# Reading an Antibody Interface on a Helix-Turn-Helix Regulator

The most distinctive residue of this site is an arginine on the target that faces acidic side chains from both antibody chains. Around it lie more arginines, a tyrosine, two prolines and a small, glycine-containing loop. The target is a helix-turn-helix transcriptional regulator from Paludisphaera, a class of protein that typically binds DNA. The binder is an antibody Fv.

A structure prediction model generated every structure and binding outcome in this handout; nothing here was measured.

Target: MSCDGVEMGDSESHSAEWNELKREVSRRVREIRLELYGEHGGPMLASAIDVPYRNWVRYESGATMPGPALLRFLEVTGANPNWLLTGDGPRFSGQADQD

Starting design: VH: DVQLQESGPSLVKPSQTLSLTCSVTGDSVTDDIWSWIRKFPGNRLEYMGYVAMDGRAGYNPSLKSRISITRDTSKNQYYLDLNSVTTEDTATYYCANDERDYWGQGTLVTVSA VL: DIVLTQSPATLSVTPGNSVSLSCRASQSVKDELHWYQQKSHESPRLLIKAASTLVSGIPSRFSGSGSGTDFTLSINSVETEDFGMYFCQQDLRWPVTFGGGTKLEIK

Structure prediction before any mutation:
């Protein structure tokens, strides 16, 4: 007998949507890394924010940064949190998107 | 329960491309980072590279001009291509997941004329 | 690249005794140091992750300690099934590197 009889309703359809949003955020994380550190600079950025390189690869490829890593990332890079999360506005805090 | 299995030729001639397949069951190839690791005669291990959840690969700099790691999500497989092999590439080749708590059985590839 | 130096290269022990295997990193790897066992004709088996976390299913006689550059794998009361090769590995810095291994053999 399965104990998995609980109905999931609309929450199952939201899993695919959340996964896509996570991938979009990861893409923007990678975009900031490429701008500031270049194609081979992943290890350097990971070190600068005190994150093991293994974890960094995950954050650029669809995983969500834990809060402490995200805060260090924002502090070190100056990335605009609103842009990182939504794609809207300038990529870096405190300036108009002129680059 | 994740299982990995390597497949491909056991003998490759110098200058050819070594091509291996890792078949993954029990997990989706899109849901983890997947690695190729080799062990040379004499028990030296080398991490060759990976393919990440978004399909991008990373390669050990010692191999960067010769190595390609790709995947096929419809077959749930990922691949190793190593170009221009020499006898120094003779090794047992393993596939493994990101945590390296699941490994394939390993496949010995001999590079010989 | 971060070089991991394992010592001794070979360690002979009588079953029932305890041993310690050393791994020293050329620069700090913090706690991102992992230990593997490999017996003849088998794939490597992860024993300890993140310096000291015992992997599920690994006997409690195995333990790991250390941080930074100096790490130890300890086996309390070695059993005959424990003989084989032991490798340390770091993944803090790219590329991932392995130590040269310690062979644990019967005395």
């Amino acid at each position: 007998m399965s104990c998995d009889g609980v109905e999931m309703g609309d929450s199952e359809s939201h899993s695919a949507e959340w996964n896509e949003l996570k991938r979009e955020v990861s893409r923007r994380v990678r975009e900031i890394r490429l701008e500031l550190y270049g194609e081979h600079g992943g290890p350097m950025l990971a070190s600068a924010i005190d994150v093991p390189y293994r974890n960094w690869v995950r954050y650029e490829s669809g995983a969500t940064m834990p809060g402490p890593a995200l805060l260090r990332f924002l502090e070190v890079t100056g990335a605009n949190p609103n842009w990182l999360l939504t794609g809207d506005g300038p990529r870096f805090s405190g300036q108009a998107d002129q680059d | 329960d994740v299982q990995l299995q390597e497949s491909g030729p056991s003998l490759v001639k110098p200058s050819q491309t070594l091509s291996l397949t890792c078949s993954v069951t029990g997990d989706s190839v899109t849901d983890d980072i997947w690695s190729w690791i080799r062990k040379f005669p004499g028990n030296r291990l080398e991490y060759m590279g990976y393919v990440a959840m978004d399909g991008r690969a990373g390669y050990n700099p010692s191999l960067k001009s010769r190595i390609s790691i790709t995947r096929d999500t419809s077959k749930n497989q990922y691949y190793l291509d190593l170009n221009s092999v020499t006898t120094e590439d003779t090794a047992t080749y393993y596939c493994a997941n990101d945590e390296r708590d699941y490994w394939g059985q390993g496949t010995l590839v001999t590079v010989s004329a | 690249d971060i070089v991991l130096t394992q010592s001794p290269a070979t360690l002979s022990v009588t079953p029932g005794n305890s041993v310690s295997l050393s791994c020293r990193a050329s620069q700090s790897v913090k706690d991102e140091l992992h230990w593997y066992q490999q017996k003849s004709h088998e794939s490597p088996r992860l024993l300890i992750k993140a310096a000291s976390t015992l992997v599920s299913g690994i006997p409690s006689r195995f333990s790991g300690s250390g941080s930074g550059t100096d790490f130890t794998l300890s086996i309390n009361s070695v059993e005959t099934e424990d003989f084989g090769m032991y490798f340390c590995q770091q993944d803090l810095r790219w590329p991932v590197t392995f130590g040269g291994g310690t062979k644990l053999e019967i005395k």

The central arginine is Arg54. Binder residues carry the prefix H: (heavy chain) or L: (light chain), and residues without a prefix belong to the target. Numbering runs sequentially along each chain. In the starting design, H:Asp98, H:Glu99 and L:Asp91 all form salt bridges with Arg54. Each variant is compared with the current lead, which at first is the starting design.

## Arg30, Arg54 and the light chain's CDR-L3

Problem: Characterise the effect of H:R56D (CDR-H2) together with L:D91W (CDR-L3) on binding to the target.

Solution: Predicted binding is essentially unaltered, so the starting design stays the lead. H:Arg56 sits against Arg30, like charge near like charge; H:Asp56 forms a salt bridge there instead, and H:Asp54 gains one too. L:Trp91 still packs on Arg54 but gives up L:Asp91's salt bridge. Gains at one arginine may offset the loss at the other, though the pair can't be separated.

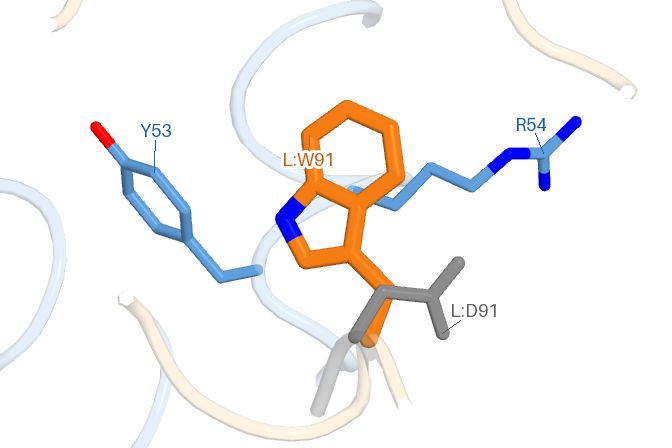
Close-up of L:D91W with target residues Tyr53 and Arg54; the old side chain is gray, the new one orange and the target blue. Dashes in these pictures mark polar contacts in a single prediction; the description keeps to bonds found in a majority of the models.

Problem: Is binding gained or reduced with L:W94V, also in CDR-L3?

Solution: Reduced, according to the prediction, and the lead is kept. L:Trp94 lies against Pro43 and Tyr53, and L:Val94 touches the same two residues. The likely cost is size: valine offers much less surface, and no aromatic ring, to a proline and a tyrosine.

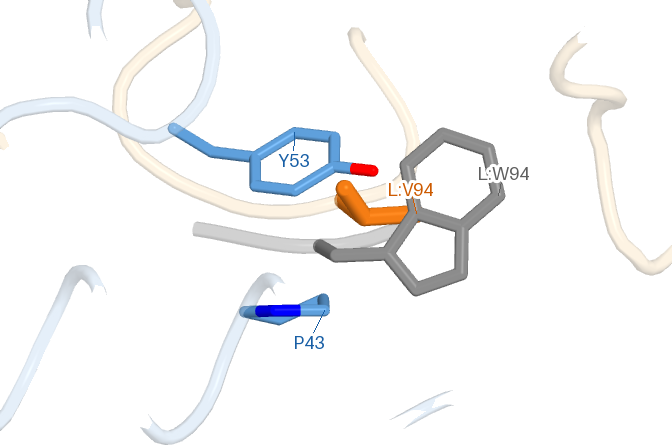
Close-up of L:W94V beside target residues Pro43 and Tyr53.

## The heavy chain's CDR-H1 and CDR-H2

Problem: Quick sanity check on H:M53F in CDR-H2: gain, loss, or wash?

Solution: A predicted loss; the lead is unchanged. Both H:Met53 and H:Phe53 pack on Arg58 and Ser61, so the listed contacts don't explain the result. Perhaps the rigid ring fits this spot less easily than methionine's flexible chain.

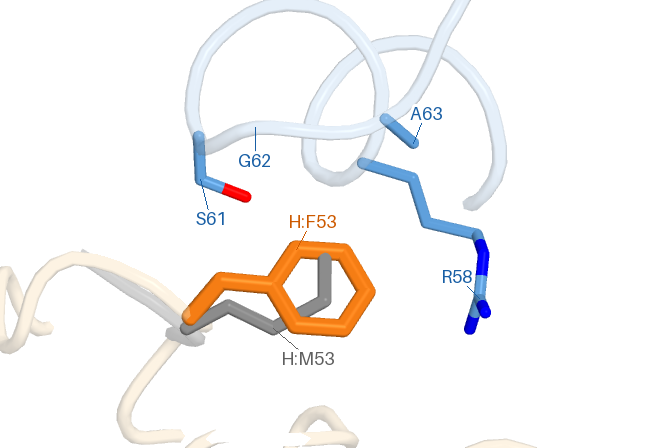
Close-up of H:M53F with target residues Arg58, Ser61, Gly62 and Ala63.

Problem: Does the H:R56N variant bind the target less well than the current lead?

Solution: No, it is predicted to bind better, and it becomes the new lead. H:Asn56 keeps the packing on Arg30 that H:Arg56 had, but without a positive charge. Relief from repulsion between two arginines is the probable reason.

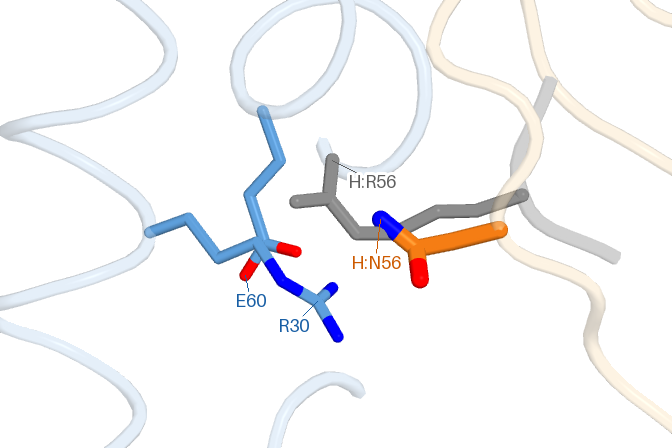
Close-up of H:R56N near target residues Arg30 and Glu60.

Problem: Characterise the effect of H:D54N, two positions away in CDR-H2, on binding to the target.

Solution: Binding is predicted to suffer, so H:Asp54 stays. H:Asn54 still packs on Ser61 and adds a hydrogen bond to the backbone of Glu60. Meanwhile, H:Asn56 loses its packing on Arg30, which may cost more than the new bond returns.

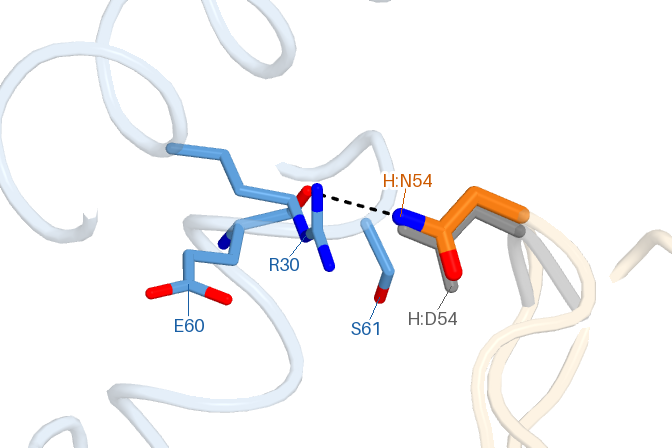
Close-up of H:D54N with target residues Arg30, Glu60 and Ser61.

Problem: Is binding gained or reduced with H:Y50F in CDR-H2?

Solution: Reduced, by prediction, and the lead stands. H:Tyr50 packs on Val57; H:Phe50 does so as well and also reaches Tyr53. The contact list therefore looks no poorer. The substitution removes only a hydroxyl, so losing that polar group is the natural suspect.

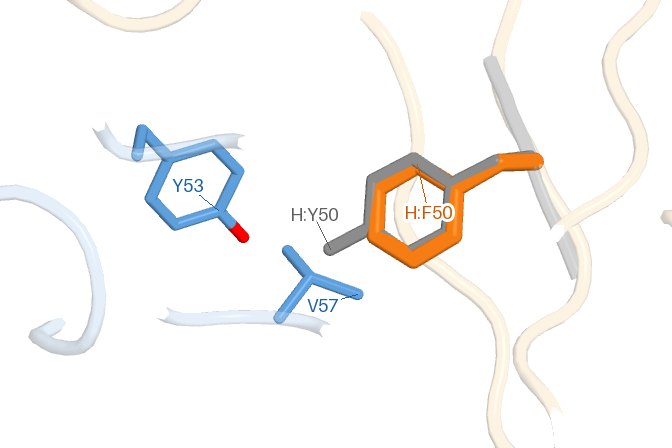
Close-up of H:Y50F beside target residues Tyr53 and Val57.

Problem: Quick sanity check on H:I33M in CDR-H1: gain, loss, or wash?

Solution: Loss, the model predicts, and the lead is retained. H:Ile33 packs on both Val57 and Arg58, while H:Met33 keeps only Val57. H:Asn56 also comes away from Arg30. Isoleucine's compact, branched shape probably suits this spot better than a longer, floppier chain.

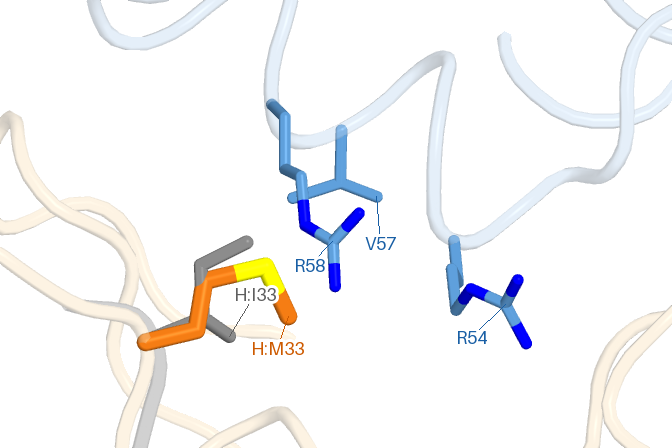
Close-up of H:I33M with target residues Arg54, Val57 and Arg58.

## Pro52, Tyr53 and the arginine cluster

Problem: Does the variant pairing L:E32Y (CDR-L1) with L:V96W (CDR-L3) bind the target less well than the current lead?

Solution: No, better binding is predicted, and both substitutions are carried forward. L:Tyr32 packs on Pro52, as L:Glu32 did. L:Val96 touches Tyr53, whereas L:Trp96 covers Tyr53 and Arg54, and H:Tyr50 now packs on Tyr53 too. Added aromatic surface is a reasonable explanation, but the two changes arrive together and neither can claim the credit.

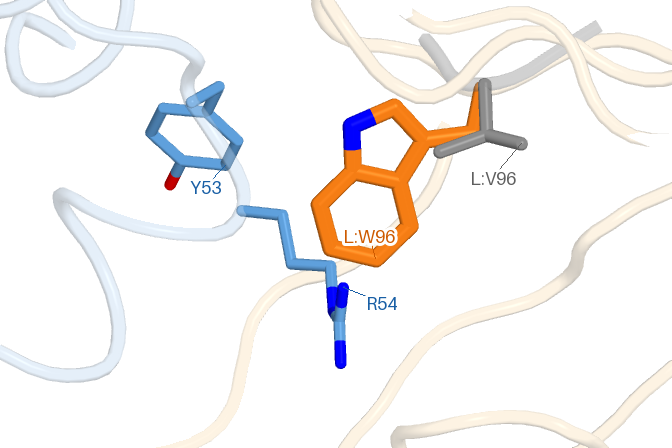
Close-up of L:V96W beside target residues Tyr53 and Arg54.

Problem: Characterise the effect of H:D54E in CDR-H2 on binding to the target.

Solution: Binding is predicted to suffer badly, and the lead is kept. H:Glu54 still packs on Ser61 and gains salt bridges with Arg23 and Arg27. However, H:Tyr50 loses its packing on Tyr53, and H:Asn56 loses Arg30. The longer acid seems to win new partners at the expense of its neighbours' contacts.

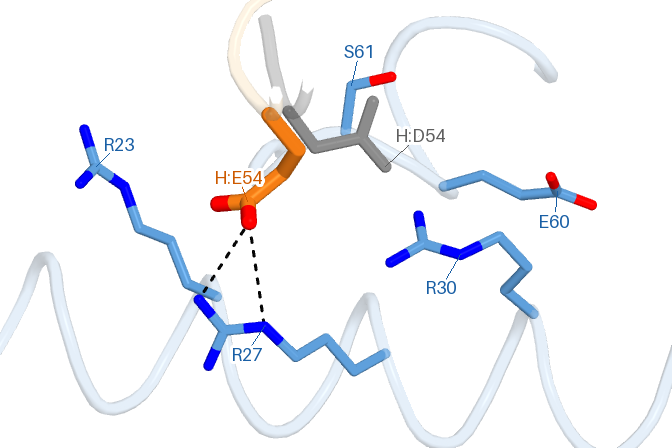
Close-up of H:D54E with target residues Arg23, Arg27, Arg30, Glu60 and Ser61.

Problem: Is binding gained or reduced with H:D98E in CDR-H3?

Solution: Gained, in the prediction, and this variant becomes the current lead. H:Asp98 bridges Arg54 and Arg58; H:Glu98 holds Arg54 alone, while H:Glu99 adds a salt bridge with Arg58 and packs on Arg54. H:Met53 reaches Ala63, and H:Arg100 no longer sits close to Arg54. The extra length of glutamate may let the two acids share the arginines better.

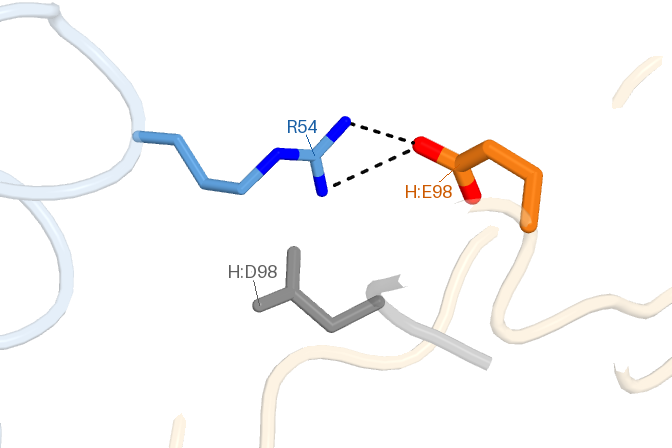
Close-up of H:D98E at target residue Arg54, with the old binder laid onto the new pose.

## Arg58 and the neighbouring CDR-H2 contacts

Problem: Quick sanity check on H:D32A (CDR-H1) with H:A52L (CDR-H2): gain, loss, or wash?

Solution: A large predicted loss, leaving the lead in place. H:Asp32 has a salt bridge with Arg58; H:Ala32 makes no lasting contact. H:Ala52 only grazes Val57 and Ser61, while H:Leu52 packs on Ser61. The whole binder shifts, and H:Met53 loses Gly62 and Ala63 as H:Asp54 loses Ser61. The missing acid and the added bulk are both plausible causes, and nothing here separates them.

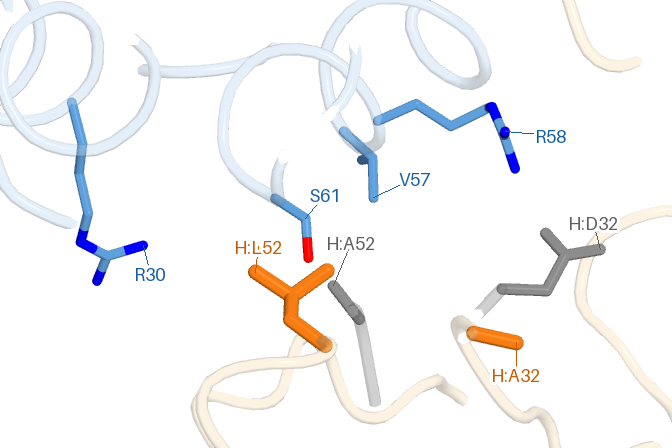
Close-up of H:A52L and H:D32A with target residues Arg30, Val57, Arg58 and Ser61.

Problem: Does the variant carrying H:D32N (CDR-H1) and H:Y50D (CDR-H2) bind the target less well than the current lead?

Solution: Yes, far less well by prediction, so the lead remains. Before the change, H:Asp32 pairs with Arg58, and H:Tyr50 hydrogen-bonds to Tyr53 while packing on it and Val57. Afterwards the model cannot place the binder reliably, so no new contacts can be read. Replacing an aromatic ring with a charged group beside Val57 is a likely handicap, but the share of each substitution is unknown.

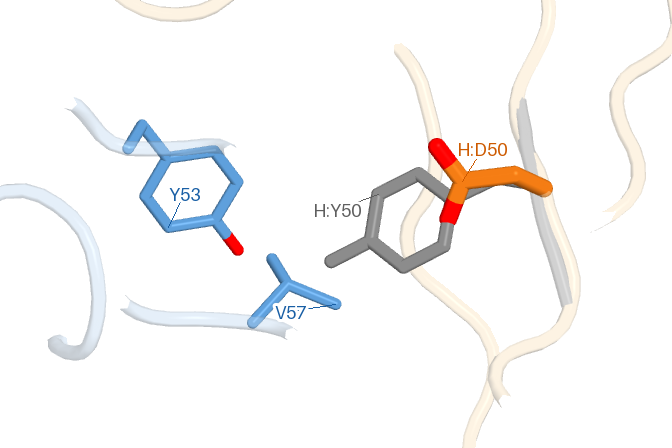
Close-up of H:Y50D beside target residues Tyr53 and Val57, with the variant laid onto the earlier design's pose.

## Both chains, from Asp50 to Arg58

Problem: Characterise the effect of L:K30L in CDR-L1 on binding to the target.

Solution: Predicted binding is about the same, and the lead is not replaced. L:Lys30 forms a salt bridge with Asp50, whereas L:Leu30 has no stable partner. That salt bridge apparently contributes little overall.

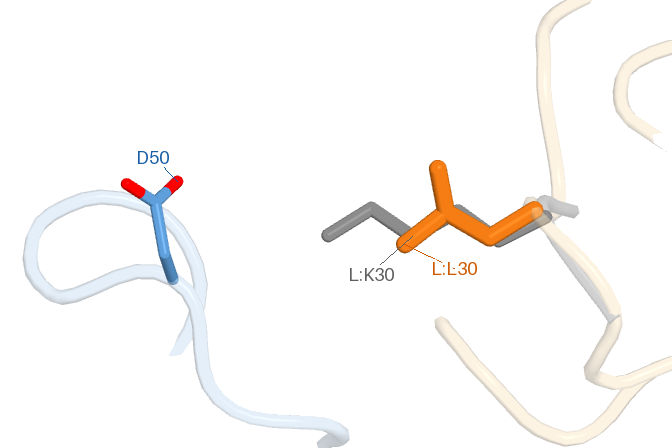
Close-up of L:K30L near target residue Asp50.

Problem: Is binding gained or reduced with H:N56S (CDR-H2) plus L:Y32S (CDR-L1)?

Solution: Reduced, the model suggests, and the lead holds. H:Asn56 packs on Arg30 and hydrogen-bonds to it; H:Ser56 keeps neither contact. L:Tyr32 packs on Pro52, which L:Ser32 only brushes. Serine is probably too small at one or both positions, but the pair leaves that open.

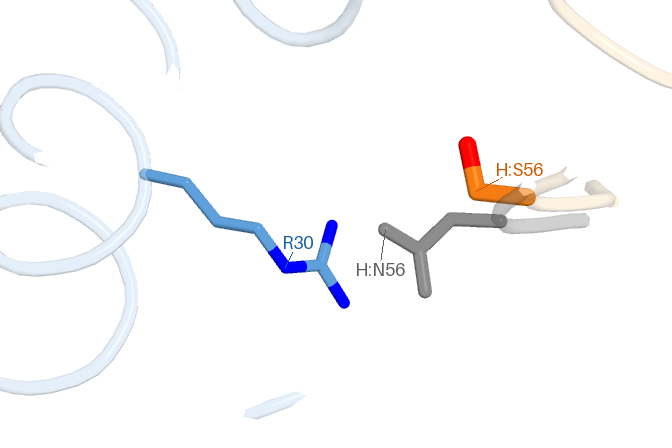
Close-up of H:N56S near target residue Arg30.

Problem: Quick sanity check on H:E99D (CDR-H3) with L:W96V (CDR-L3): gain, loss, or wash?

Solution: Loss, and a large one in the prediction; the lead stays. H:Glu99 has salt bridges with Arg54 and Arg58, but H:Asp99 only packs on Arg54. L:Trp96 covers Tyr53 and Arg54, while L:Val96 holds neither. H:Met53 also leaves Ala63, and L:Asp91 stops packing on Arg54. Shorter side chains on both sides of Arg54 probably grip it less, with the blame undivided.

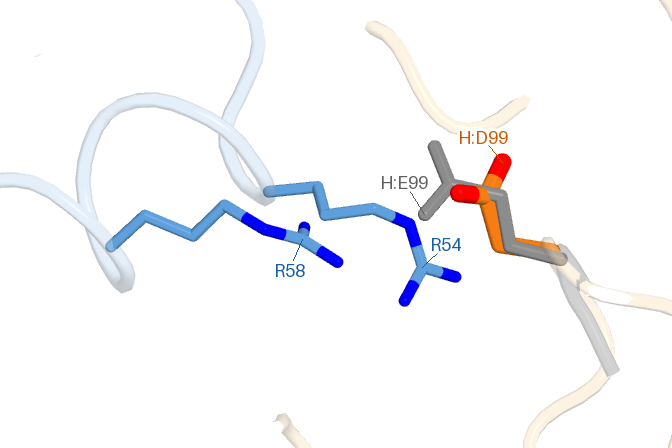
Close-up of H:E99D with target residues Arg54 and Arg58.

Problem: Does the L:R93K variant, changed in CDR-L3, bind the target less well than the current lead?

Solution: No, it is predicted to bind about equally well, so the lead is unchanged. L:Arg93 packs on Ser47; L:Lys93 makes only slight contact with Ser47 and Tyr53, and H:Met53 loses Ala63. Since the positive charge is kept and the outcome hardly moves, these contacts are probably minor.

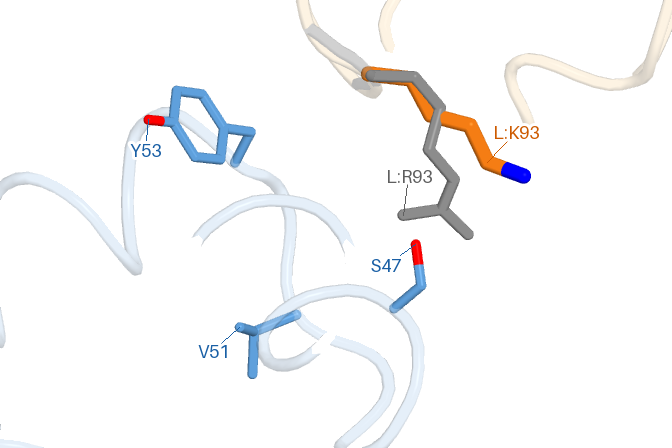
Close-up of L:R93K with target residues Ser47, Val51 and Tyr53.

Problem: Characterise the effect of H:I33F (CDR-H1) together with L:Y32W (CDR-L1) on binding to the target.

Solution: Binding is predicted to suffer, and the lead is retained. H:Ile33 packs on Val57 and Arg58; H:Phe33 packs on Arg54 and Arg58 but gives up Val57. L:Trp32 stays on Pro52, as L:Tyr32 did, and H:Met53 loses Ala63. The larger ring at H:33 may fit poorly beside Val57, though the pair is not separated.

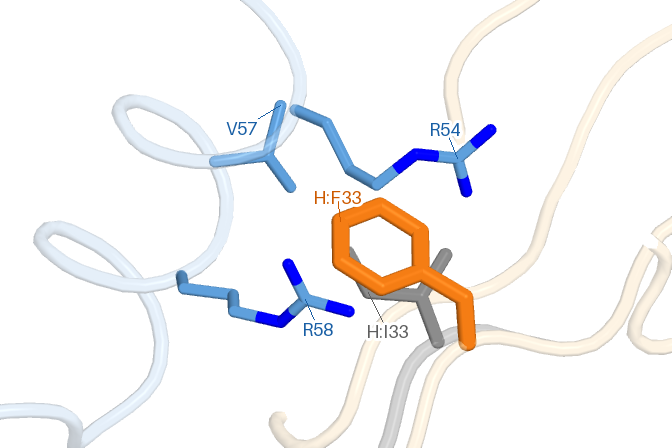
Close-up of H:I33F with target residues Arg54, Val57 and Arg58.

## The best design

The overall best is the lead established by H:D98E. It differs from the starting design by H:R56N, H:D98E, L:E32Y and L:V96W, and is predicted to bind far better.

Final design: VH: DVQLQESGPSLVKPSQTLSLTCSVTGDSVTDDIWSWIRKFPGNRLEYMGYVAMDGNAGYNPSLKSRISITRDTSKNQYYLDLNSVTTEDTATYYCANEERDYWGQGTLVTVSA VL: DIVLTQSPATLSVTPGNSVSLSCRASQSVKDYLHWYQQKSHESPRLLIKAASTLVSGIPSRFSGSGSGTDFTLSINSVETEDFGMYFCQQDLRWPWTFGGGTKLEIK

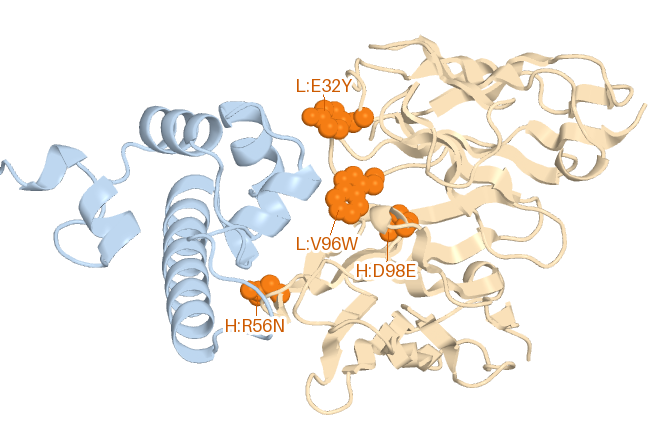
The whole final complex, with the target pale blue, the binder pale orange and the side chains that differ from the start shown as orange spheres.

## What this target wants from a binder

The predictions favor acids facing Arg54 and Arg58. Glutamate is preferred to aspartate at H:98. H:Glu99 and H:Asp32 also look valuable, but they were changed only alongside other residues. Near Arg30, asparagine at H:56 is favored over arginine, so a positive charge is best avoided there. Aspartate at H:54 looks finely tuned, since both asparagine and the longer glutamate are predicted to be worse.

Around Val57 and Tyr53, the predictions favor isoleucine at H:33 and tyrosine at H:50, and methionine at H:53 beside Arg58 and Ser61. On the light chain, L:Trp94 suits Pro43 and Tyr53 better than a small valine does. Aromatic residues at L:32 and L:96 are favored as a pair, without proof of what each adds. L:30 and L:93 appear tolerant of the single changes tried.

The broader caution is that new contacts do not guarantee a better prediction: H:D54E gains two salt bridges and still falls far behind. A substitution is best judged by what its neighbours keep as well as by what it gains.